# Side-chain substitutions in a minibinder against a Chloroflexota ABM domain-containing protein

The target was an ABM domain-containing protein from Chloroflexota.

Target sequence: MPIYKTARFQVREDAIEIAKVAIETFVATVKAKEPKTLYYTSWQERDGPSRFLHHFAFEDEVAEQFHRETEWVQEFVSILYPTLVSDGVEFIDYIAVATTQR

Starting minibinder: NNEREAWNIRAMIRIIERVIERLRRAIEKGEVTELSLKAVEYLLRRTKKLMKKAKKIGNKELYRILKRIYRALKKVRRRIKKQLKQ

Predicted complex (target, then binder):
């Protein structure tokens, strides 16, 4: 059963560029090394450029656990978390209702 | 522990070097903005903190790399400021 998640966070204004570079690097690594991560998408709010939404999905709980245990996730967290305005990333789990994705 | 700290510093170094490369390209294309300046000032502060951590764990190699990065960031900041005056 696929697992769908979002992560929402806000980056300090002076750290937006480094956060975006870190996100790009991280997403490229996920694409290359996590075949069971179905997708990982990062969005920046158009009218609130400090605010980001990551939307991602895993094939199953095994894939999710693999993702959480990787060194590149730990590296990403160590780079991203100091850039945040607050201490938190808001994680929410979702149940799929419908999609236009084939 | 000190090994985990060194690992995290090396990861941050890679990201900082990529940002420096992008800023240099922006300078060459005349595309720097006030956000470019804010970014390099953030990186100077962050690099200084990483130098303190490298010294605390006794990692001379990382300290020397970070010091070189700090000097490169100061040069980039100077070039950005000059371009923004134009």
């Amino acid at each position: 059963m696929p697992i769908y998640k979002t992560a929402r966070f806000q980056v300090r204004e002076d750290a937006i560029e480094i956060a975006k570079v870190a996100i790009e690097t991280f997403v490229a690594t996920v694409k290359a090394k996590e075949p069971k991560t179905l997708y990982y998408t990062s969005w920046q709010e158009r009218d609130g450029p400090s605010r980001f939404l990551h939307h991602f999905a895993f094939e199953d709980e095994v894939a999710e656990q693999f993702h959480r245990e990787t060194e590149w996730v730990q590296e990403f967290v160590s780079i991203l978390y100091p850039t945040l305005v607050s201490d938190g990333v808001e994680f929410i789990d979702y149940i799929a209702v419908a999609t236009t994705q084939r | 522990n000190n090994e985990r700290e060194a690992w995290n510093i090396r990861a941050m170094i890679r990201i900082i070097e990529r940002v420096i490369e992008r800023l240099r390209r922006a300078i060459e294309k005349g595309e720097v903005t006030e956000l470019s300046l804010k970014a390099v000032e953030y990186l100077l502060r962050r690099t200084k903190k990483l130098m303190k951590k490298a010294k605390k764990i006794g990692n001379k190699e990382l300290y020397r790399i970070l010091k070189r990065i700090y000097r490169a960031l100061k040069k980039v900041r100077r070039r950005i400021k000059k371009q923004l005056k134009q």

All structures and changes in binding were computed predictions, and none was checked by measurement.

## Arg46→Tyr

Arg46, on the binder's second helix, rested against target Pro82. With tyrosine there, the design was far less likely to bind, by the model, and the starting sequence remained the incumbent. Tyr46 found no stable partner, and binder Arg18 lost its packing against target Thr25. The rigid ring may have fitted poorly among this design's other side chains.

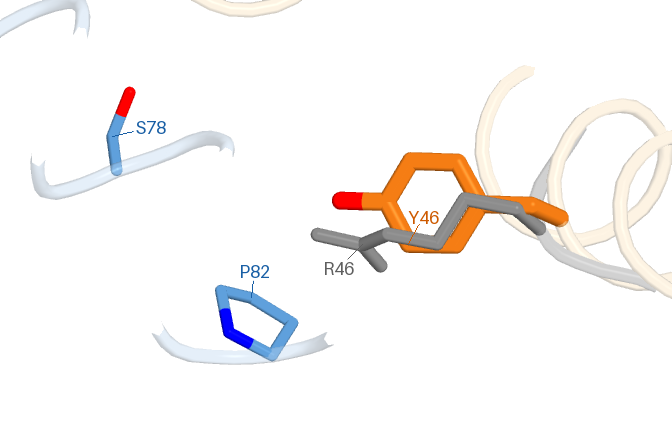
Arg46→Tyr near target Ser78 and Pro82, with the old side chain gray, the new one orange and target residues blue. In every panel, a dashed line is a polar contact in that particular model; only those that persist from model to model count as bonds in the text.

## Arg4→Ser, Met12→Ile and Tyr42→Gln

On the first helix, Arg4 grazed target Gln74 and Met12 lay against target Ile18 and Ile79. On the second, Tyr42 covered target Asp14, Ala15 and Ile18. The design was expected to be a much weaker binder and could not be placed reliably on the target. Removing the aromatic ring was a plausible cause, though no substitution was isolated.

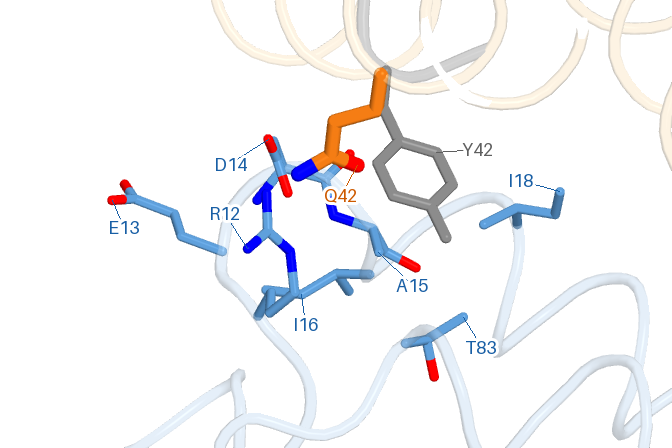
Tyr42→Gln overlaid on the incumbent's pose, near target Asp14, Ala15 and Ile18.

## Ile15→Thr, Leu35→Gln and Ala39→Thr

First-helix Ile15 contacted target Ile18, Val21, Ala22, Thr25 and Ile79. On the second helix, Leu35 had no lasting contact and Ala39 brushed target Asp14 and Glu17. By the model, this design was more likely to bind, and it became the incumbent.

Thr15 kept all the isoleucine's partners except Thr25. Gln35 hydrogen-bonded to the backbone of target Glu13, and Thr39 packed against target Glu17. Better pairing with this polar edge may have helped, but the contributions could not be separated.

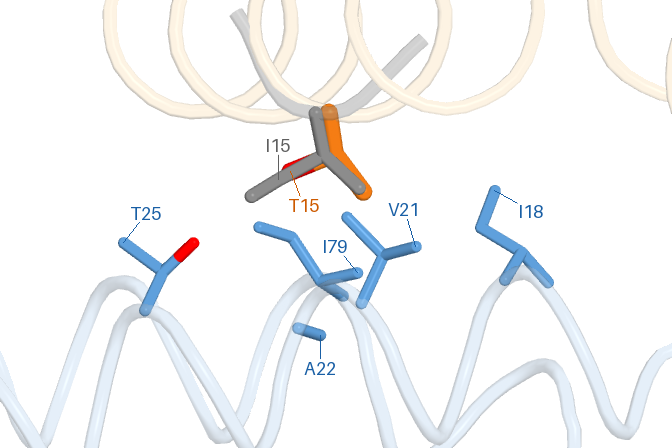
Ile15→Thr among target Ile18, Val21, Ala22, Thr25 and Ile79.

## Arg14→His, Tyr42→Trp and Arg45→Asn

Arg14 formed a salt bridge with target Glu75, and Tyr42 covered target Asp14, Ala15 and Ile18. Arg45 paired with target Asp14 but sat near the like-charged target Arg12. Predicted binding was about unchanged, so the incumbent stayed.

Both salt bridges disappeared and binder Met12 and Thr15 lost some packing, while Trp42 reached further, to target Pro82 and Thr83. The larger ring may have offset the losses, or the bridges may have contributed little.

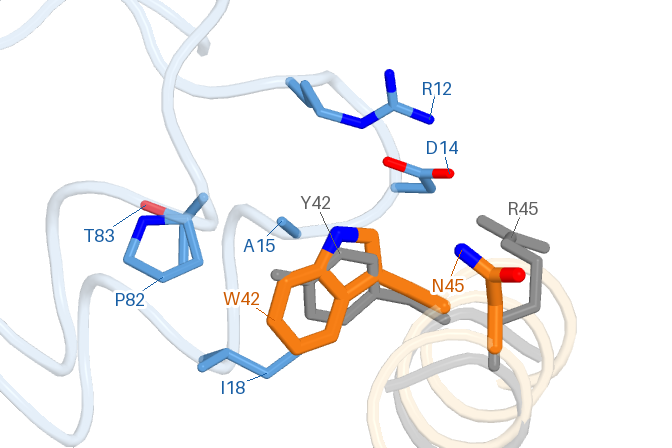
Tyr42→Trp and Arg45→Asn near target Arg12, Asp14, Ile18, Pro82 and Thr83.

## Ala11→Gly and Arg14→Glu

Both first-helix residues met target Glu75, Ala11 by packing and Arg14 through its charge. The model made this design less likely to bind, and it was dropped. Gly11 hardly reached the target, and Glu14 placed a negative charge beside Glu75. Repulsion, lost packing and glycine's tendency to loosen helices could each have contributed.

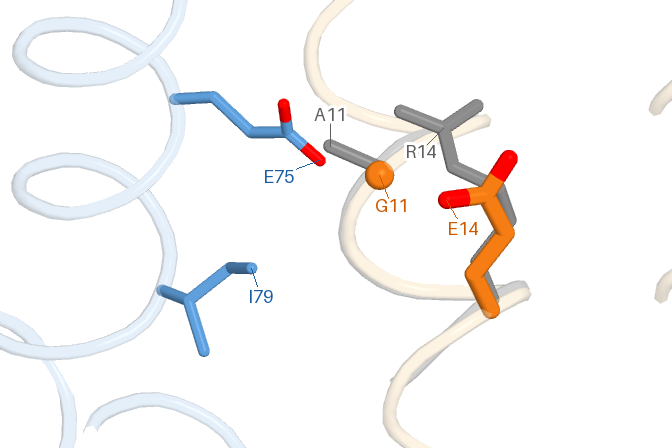
Ala11→Gly and Arg14→Glu near target Glu75 and Ile79.

## Tyr42→His and Arg46→Lys

Tyr42 lay over target Asp14, Ala15 and Ile18, and Arg46 met target Pro82. A much weaker binder was expected from this pair, and neither was kept. His42 retained the tyrosine's partners and hydrogen-bonded to Asp14, but Lys46 only skimmed Pro82, and binder Trp7, Asn8 and Met12 each lost a contact. The smaller side chains may have supported the pose less well.

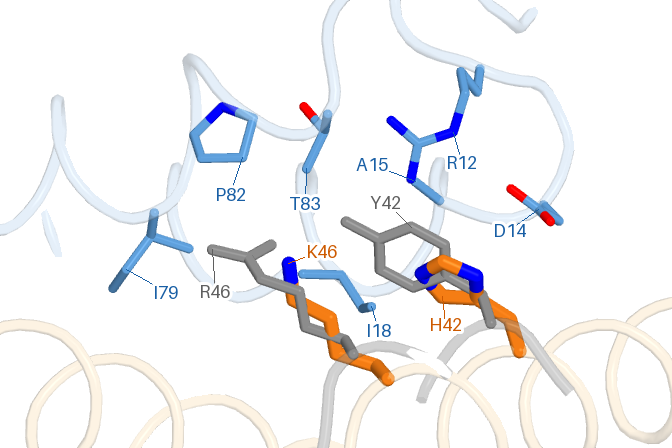
Tyr42→His and Arg46→Lys near target Asp14, Ala15, Ile18 and Pro82.

## Arg22→Phe and Leu43→Phe

First-helix Arg22 packed against target Val21 and paired with target Glu24, while second-helix Leu43 touched target Ile18. This design was far less likely to bind, by the model, and was discarded. No dependable pose emerged. Either the lost charge pair or crowding near Ile18 could have been responsible.

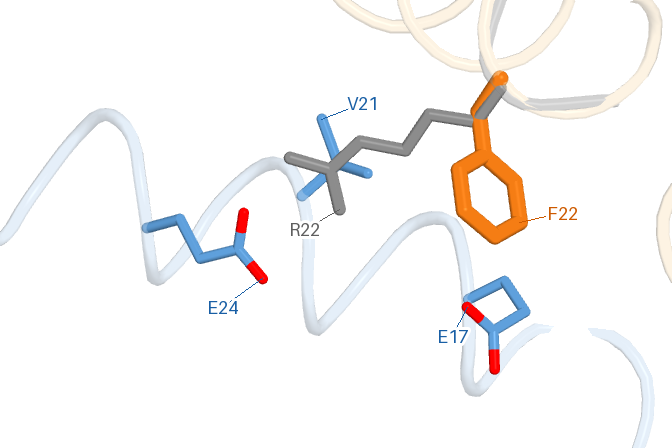
Arg22→Phe overlaid on the incumbent's pose, near target Glu17, Val21 and Glu24.

## Ala11→Leu, Thr15→Asn and Arg46→Lys

Ala11 touched target Glu75, Thr15 sat among target Ile18, Val21, Ala22 and Ile79, and Arg46 rested on target Pro82. Expected binding was much weaker, leaving the incumbent in place.

Leu11 added contact with Ile79, and Asn15 hydrogen-bonded to the Ile18 backbone but left Val21 and Ala22. Lys46 scarcely reached Pro82, and binder Arg4, Trp7 and Asn8 lost contacts. A polar amide probably suited the hydrophobic patch poorly, although the other substitutions may have shared the cost.

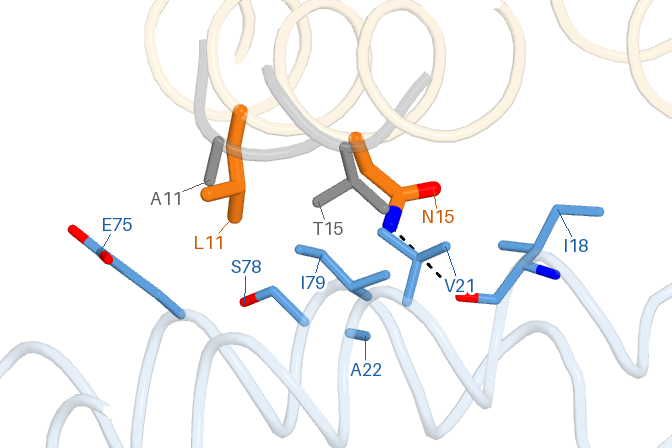
Thr15→Asn and Ala11→Leu near target Ile18, Val21, Ala22, Glu75 and Ile79.

## Tyr42→Asn

The ring covering target Asp14, Ala15 and Ile18 was replaced alone. The model rated the design far less likely to bind, and tyrosine stayed. Asn42 hydrogen-bonded to Asp14 but lost Ala15, while binder Met12 and Thr15 lost Ile18 and binder Asn8 lost target Ser78. A hydrogen bond apparently could not replace a broad aromatic surface.

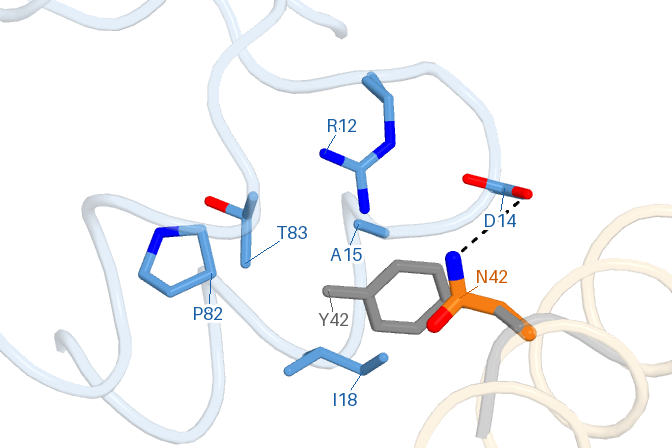
Tyr42→Asn near target Asp14, Ala15 and Ile18.

## Arg14→Gln and Arg18→Lys

Arg14 paired with target Glu75, while first-helix Arg18 lay against target Val21 and hydrogen-bonded to target Thr25. The design was about as likely to bind as the incumbent, by the model, and was not adopted. Lys18 reproduced both contacts. Gln14 made no persistent contact, but binder Trp7 gained a hydrogen bond to Glu75, suggesting that the salt bridge was replaceable.

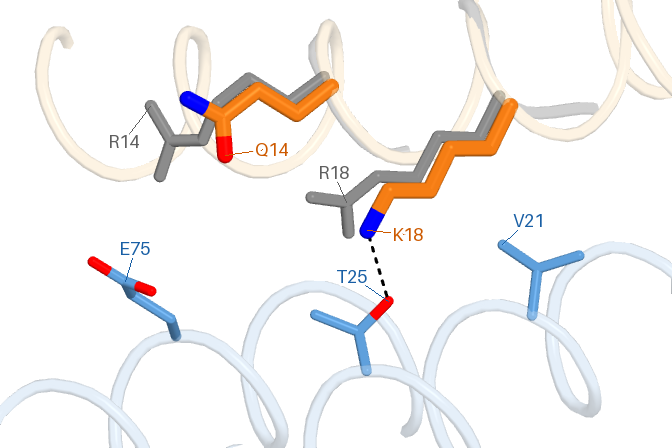
Arg18→Lys and Arg14→Gln near target Val21, Thr25 and Glu75.

## Trp7→Met and Arg46→Tyr

First-helix Trp7 spanned target Glu71, Gln74 and Glu75, and Arg46 met target Pro82. The design was expected to be neither stronger nor weaker, and the incumbent stood. Met7 kept only Glu71, Tyr46 packed against Pro82, and binder Met12 and Thr15 lost some packing. Tyrosine's earlier penalty thus seemed to depend on the surrounding sequence.

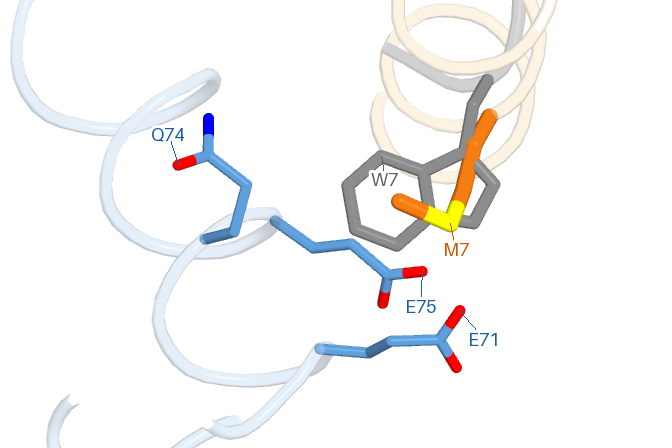
Trp7→Met beside target Glu71, Gln74 and Glu75.

## Met12→Ala

Met12 lay against target Ile18 and Ile79. Shortening it left the modelled likelihood of binding about the same, and the substitution was not retained. Ala12 just grazed Ile79, and binder Trp7 gained a hydrogen bond to target Glu75. Methionine's packing appeared dispensable, perhaps because other binder residues also covered both isoleucines.

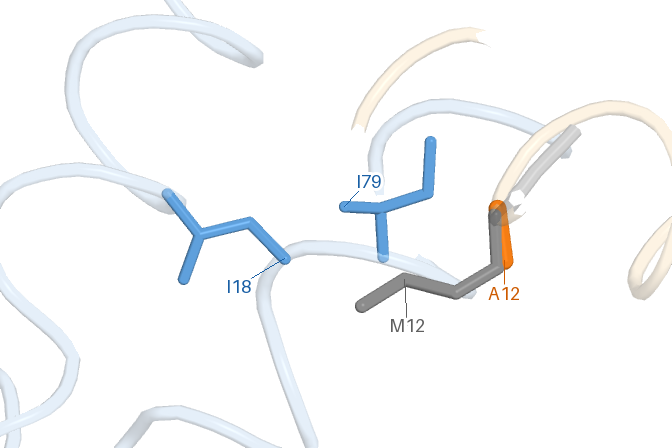
Met12→Ala near target Ile18 and Ile79.

## Leu43→Phe

Leu43, which touched target Ile18, was now changed alone. The result was expected to be a far weaker binder, with no reliable pose, and leucine stayed. The ring was probably too bulky for this site. This substitution could by itself have explained the outcome of its earlier pairing with Arg22→Phe.

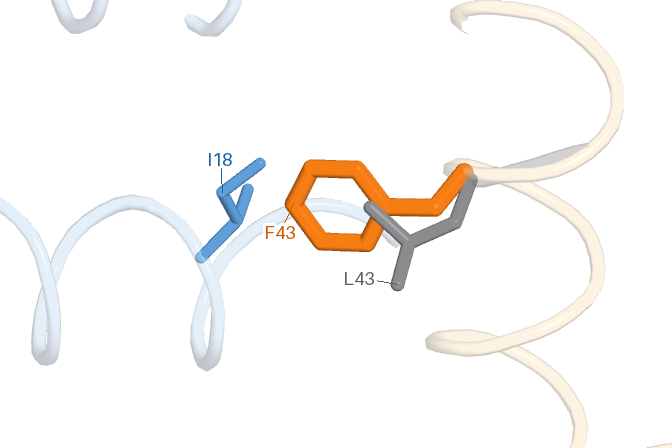
Leu43→Phe overlaid on the incumbent's pose, beside target Ile18.

## Trp7→Met

Trp7, lying across target Glu71, Gln74 and Glu75, was also changed alone. This design was expected to be a stronger binder and became the incumbent. Met7 touched the same residues, so the contacts did not explain the gain. A flexible chain may have settled more easily on this polar surface.

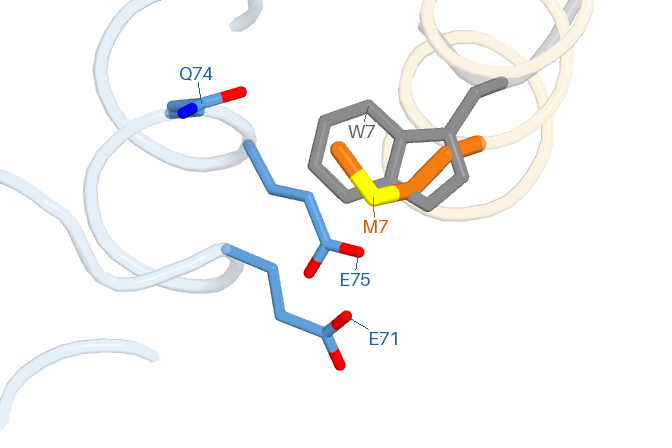
Trp7→Met against target Glu71, Gln74 and Glu75.

## Glu17→Asn

The binder's Glu17, on the first helix, had no lasting target contact. The model found the design about equally likely to bind, and the incumbent was kept. Asn17 also stayed clear of the target, consistent with a position outside the interface.

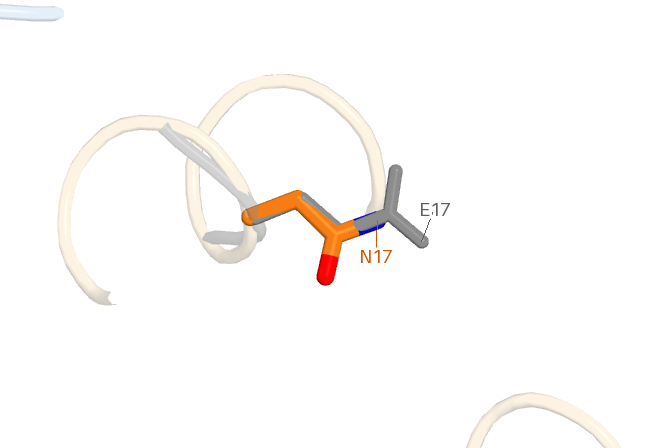
Glu17→Asn on the binder, with no target residue close enough to be drawn.

## Arg18→Ala

In the incumbent, Arg18 packed against target Val21, paired with target Glu24 and hydrogen-bonded to target Thr25. Expected binding strength was essentially unchanged, and arginine was retained. Ala18 merely brushed Val21. The lost interactions may have been worth little because water competes for such polar groups.

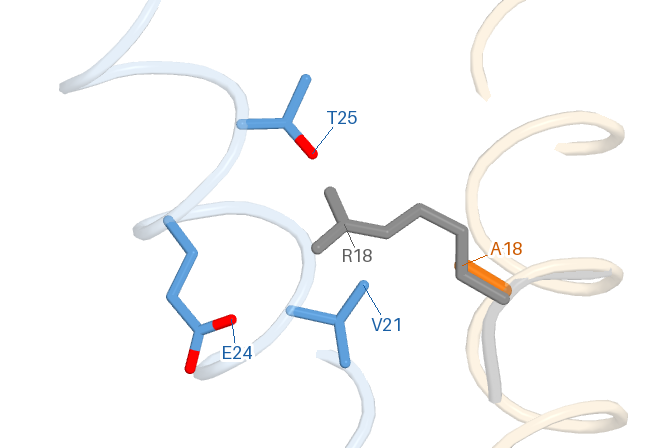
Arg18→Ala near target Val21, Glu24 and Thr25.

## Met12→Ala and Arg46→Tyr

Met12 contacted target Ile18 and Ile79, while Arg46 rested on target Pro82 and hydrogen-bonded to the backbone of target Ser78. By the model, the design was more likely to bind, and it replaced the incumbent.

Ala12 only skimmed Ile79, and Tyr46 now packed against Ile18. Shortening residue 12 may have opened room for the ring, which had not reached Ile18 in either design combining it with Met12. Neither substitution was tested alone on this incumbent.

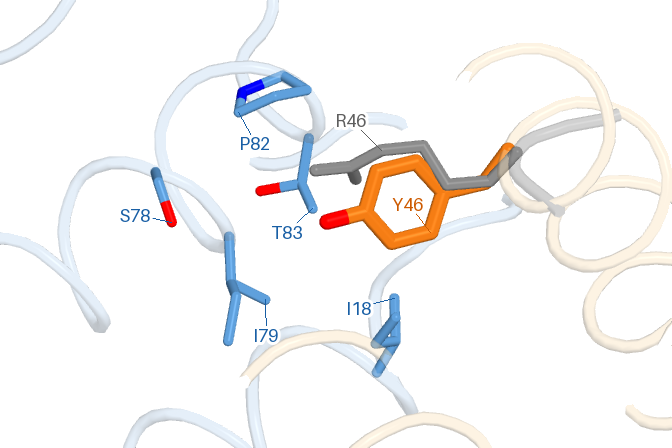
Arg46→Tyr near target Ile18, Ser78, Ile79, Pro82 and Thr83.

## Final design

The last incumbent was the best overall, carrying Trp7→Met, Met12→Ala, Ile15→Thr, Leu35→Gln, Ala39→Thr and Arg46→Tyr. It had a confidently predicted interface and was expected to be a much stronger binder than the starting design.

Final sequence: NNEREAMNIRAAIRTIERVIERLRRAIEKGEVTEQSLKTVEYLLRYTKKLMKKAKKIGNKELYRILKRIYRALKKVRRRIKKQLKQ

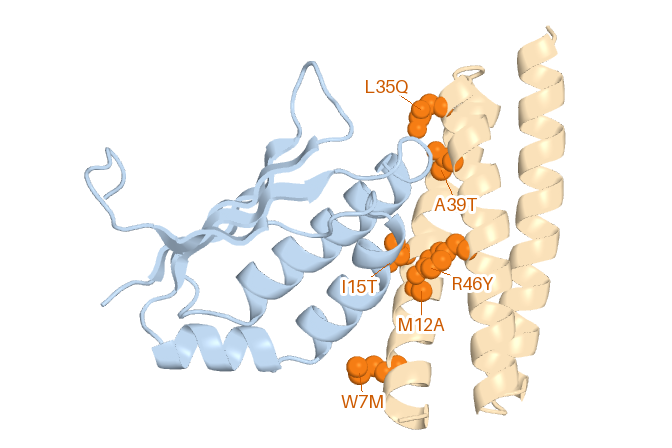
The final complex, with the target pale blue, the binder pale orange and side chains that differ from the start as orange spheres.

## What the predictions favored

The predictions favored close-fitting coverage of target Ile18 and its hydrophobic neighbors, supplied by binder Thr15, Val19, Tyr42, Leu43 and Tyr46. Position 42 called for a large aromatic residue, 43 for leucine over phenylalanine, and 15 apparently for a branched side chain with some nonpolar surface. Tyrosine at 46 accompanied a gain only alongside alanine at 12.

At the polar margins, methionine was preferred to tryptophan at 7, and Gln35 and Thr39 belonged to a favorable set. Binder Arg22 and Lys38 paired with target Glu24 and Glu13 but were never changed alone, while the arginines at 14 and 18 appeared replaceable.

The clearest substitutions to avoid were a small polar residue at 42 and phenylalanine at 43. Gly11, Leu11, Glu14, Asn15 and Lys46 were also suspect, although each occurred only in combinations.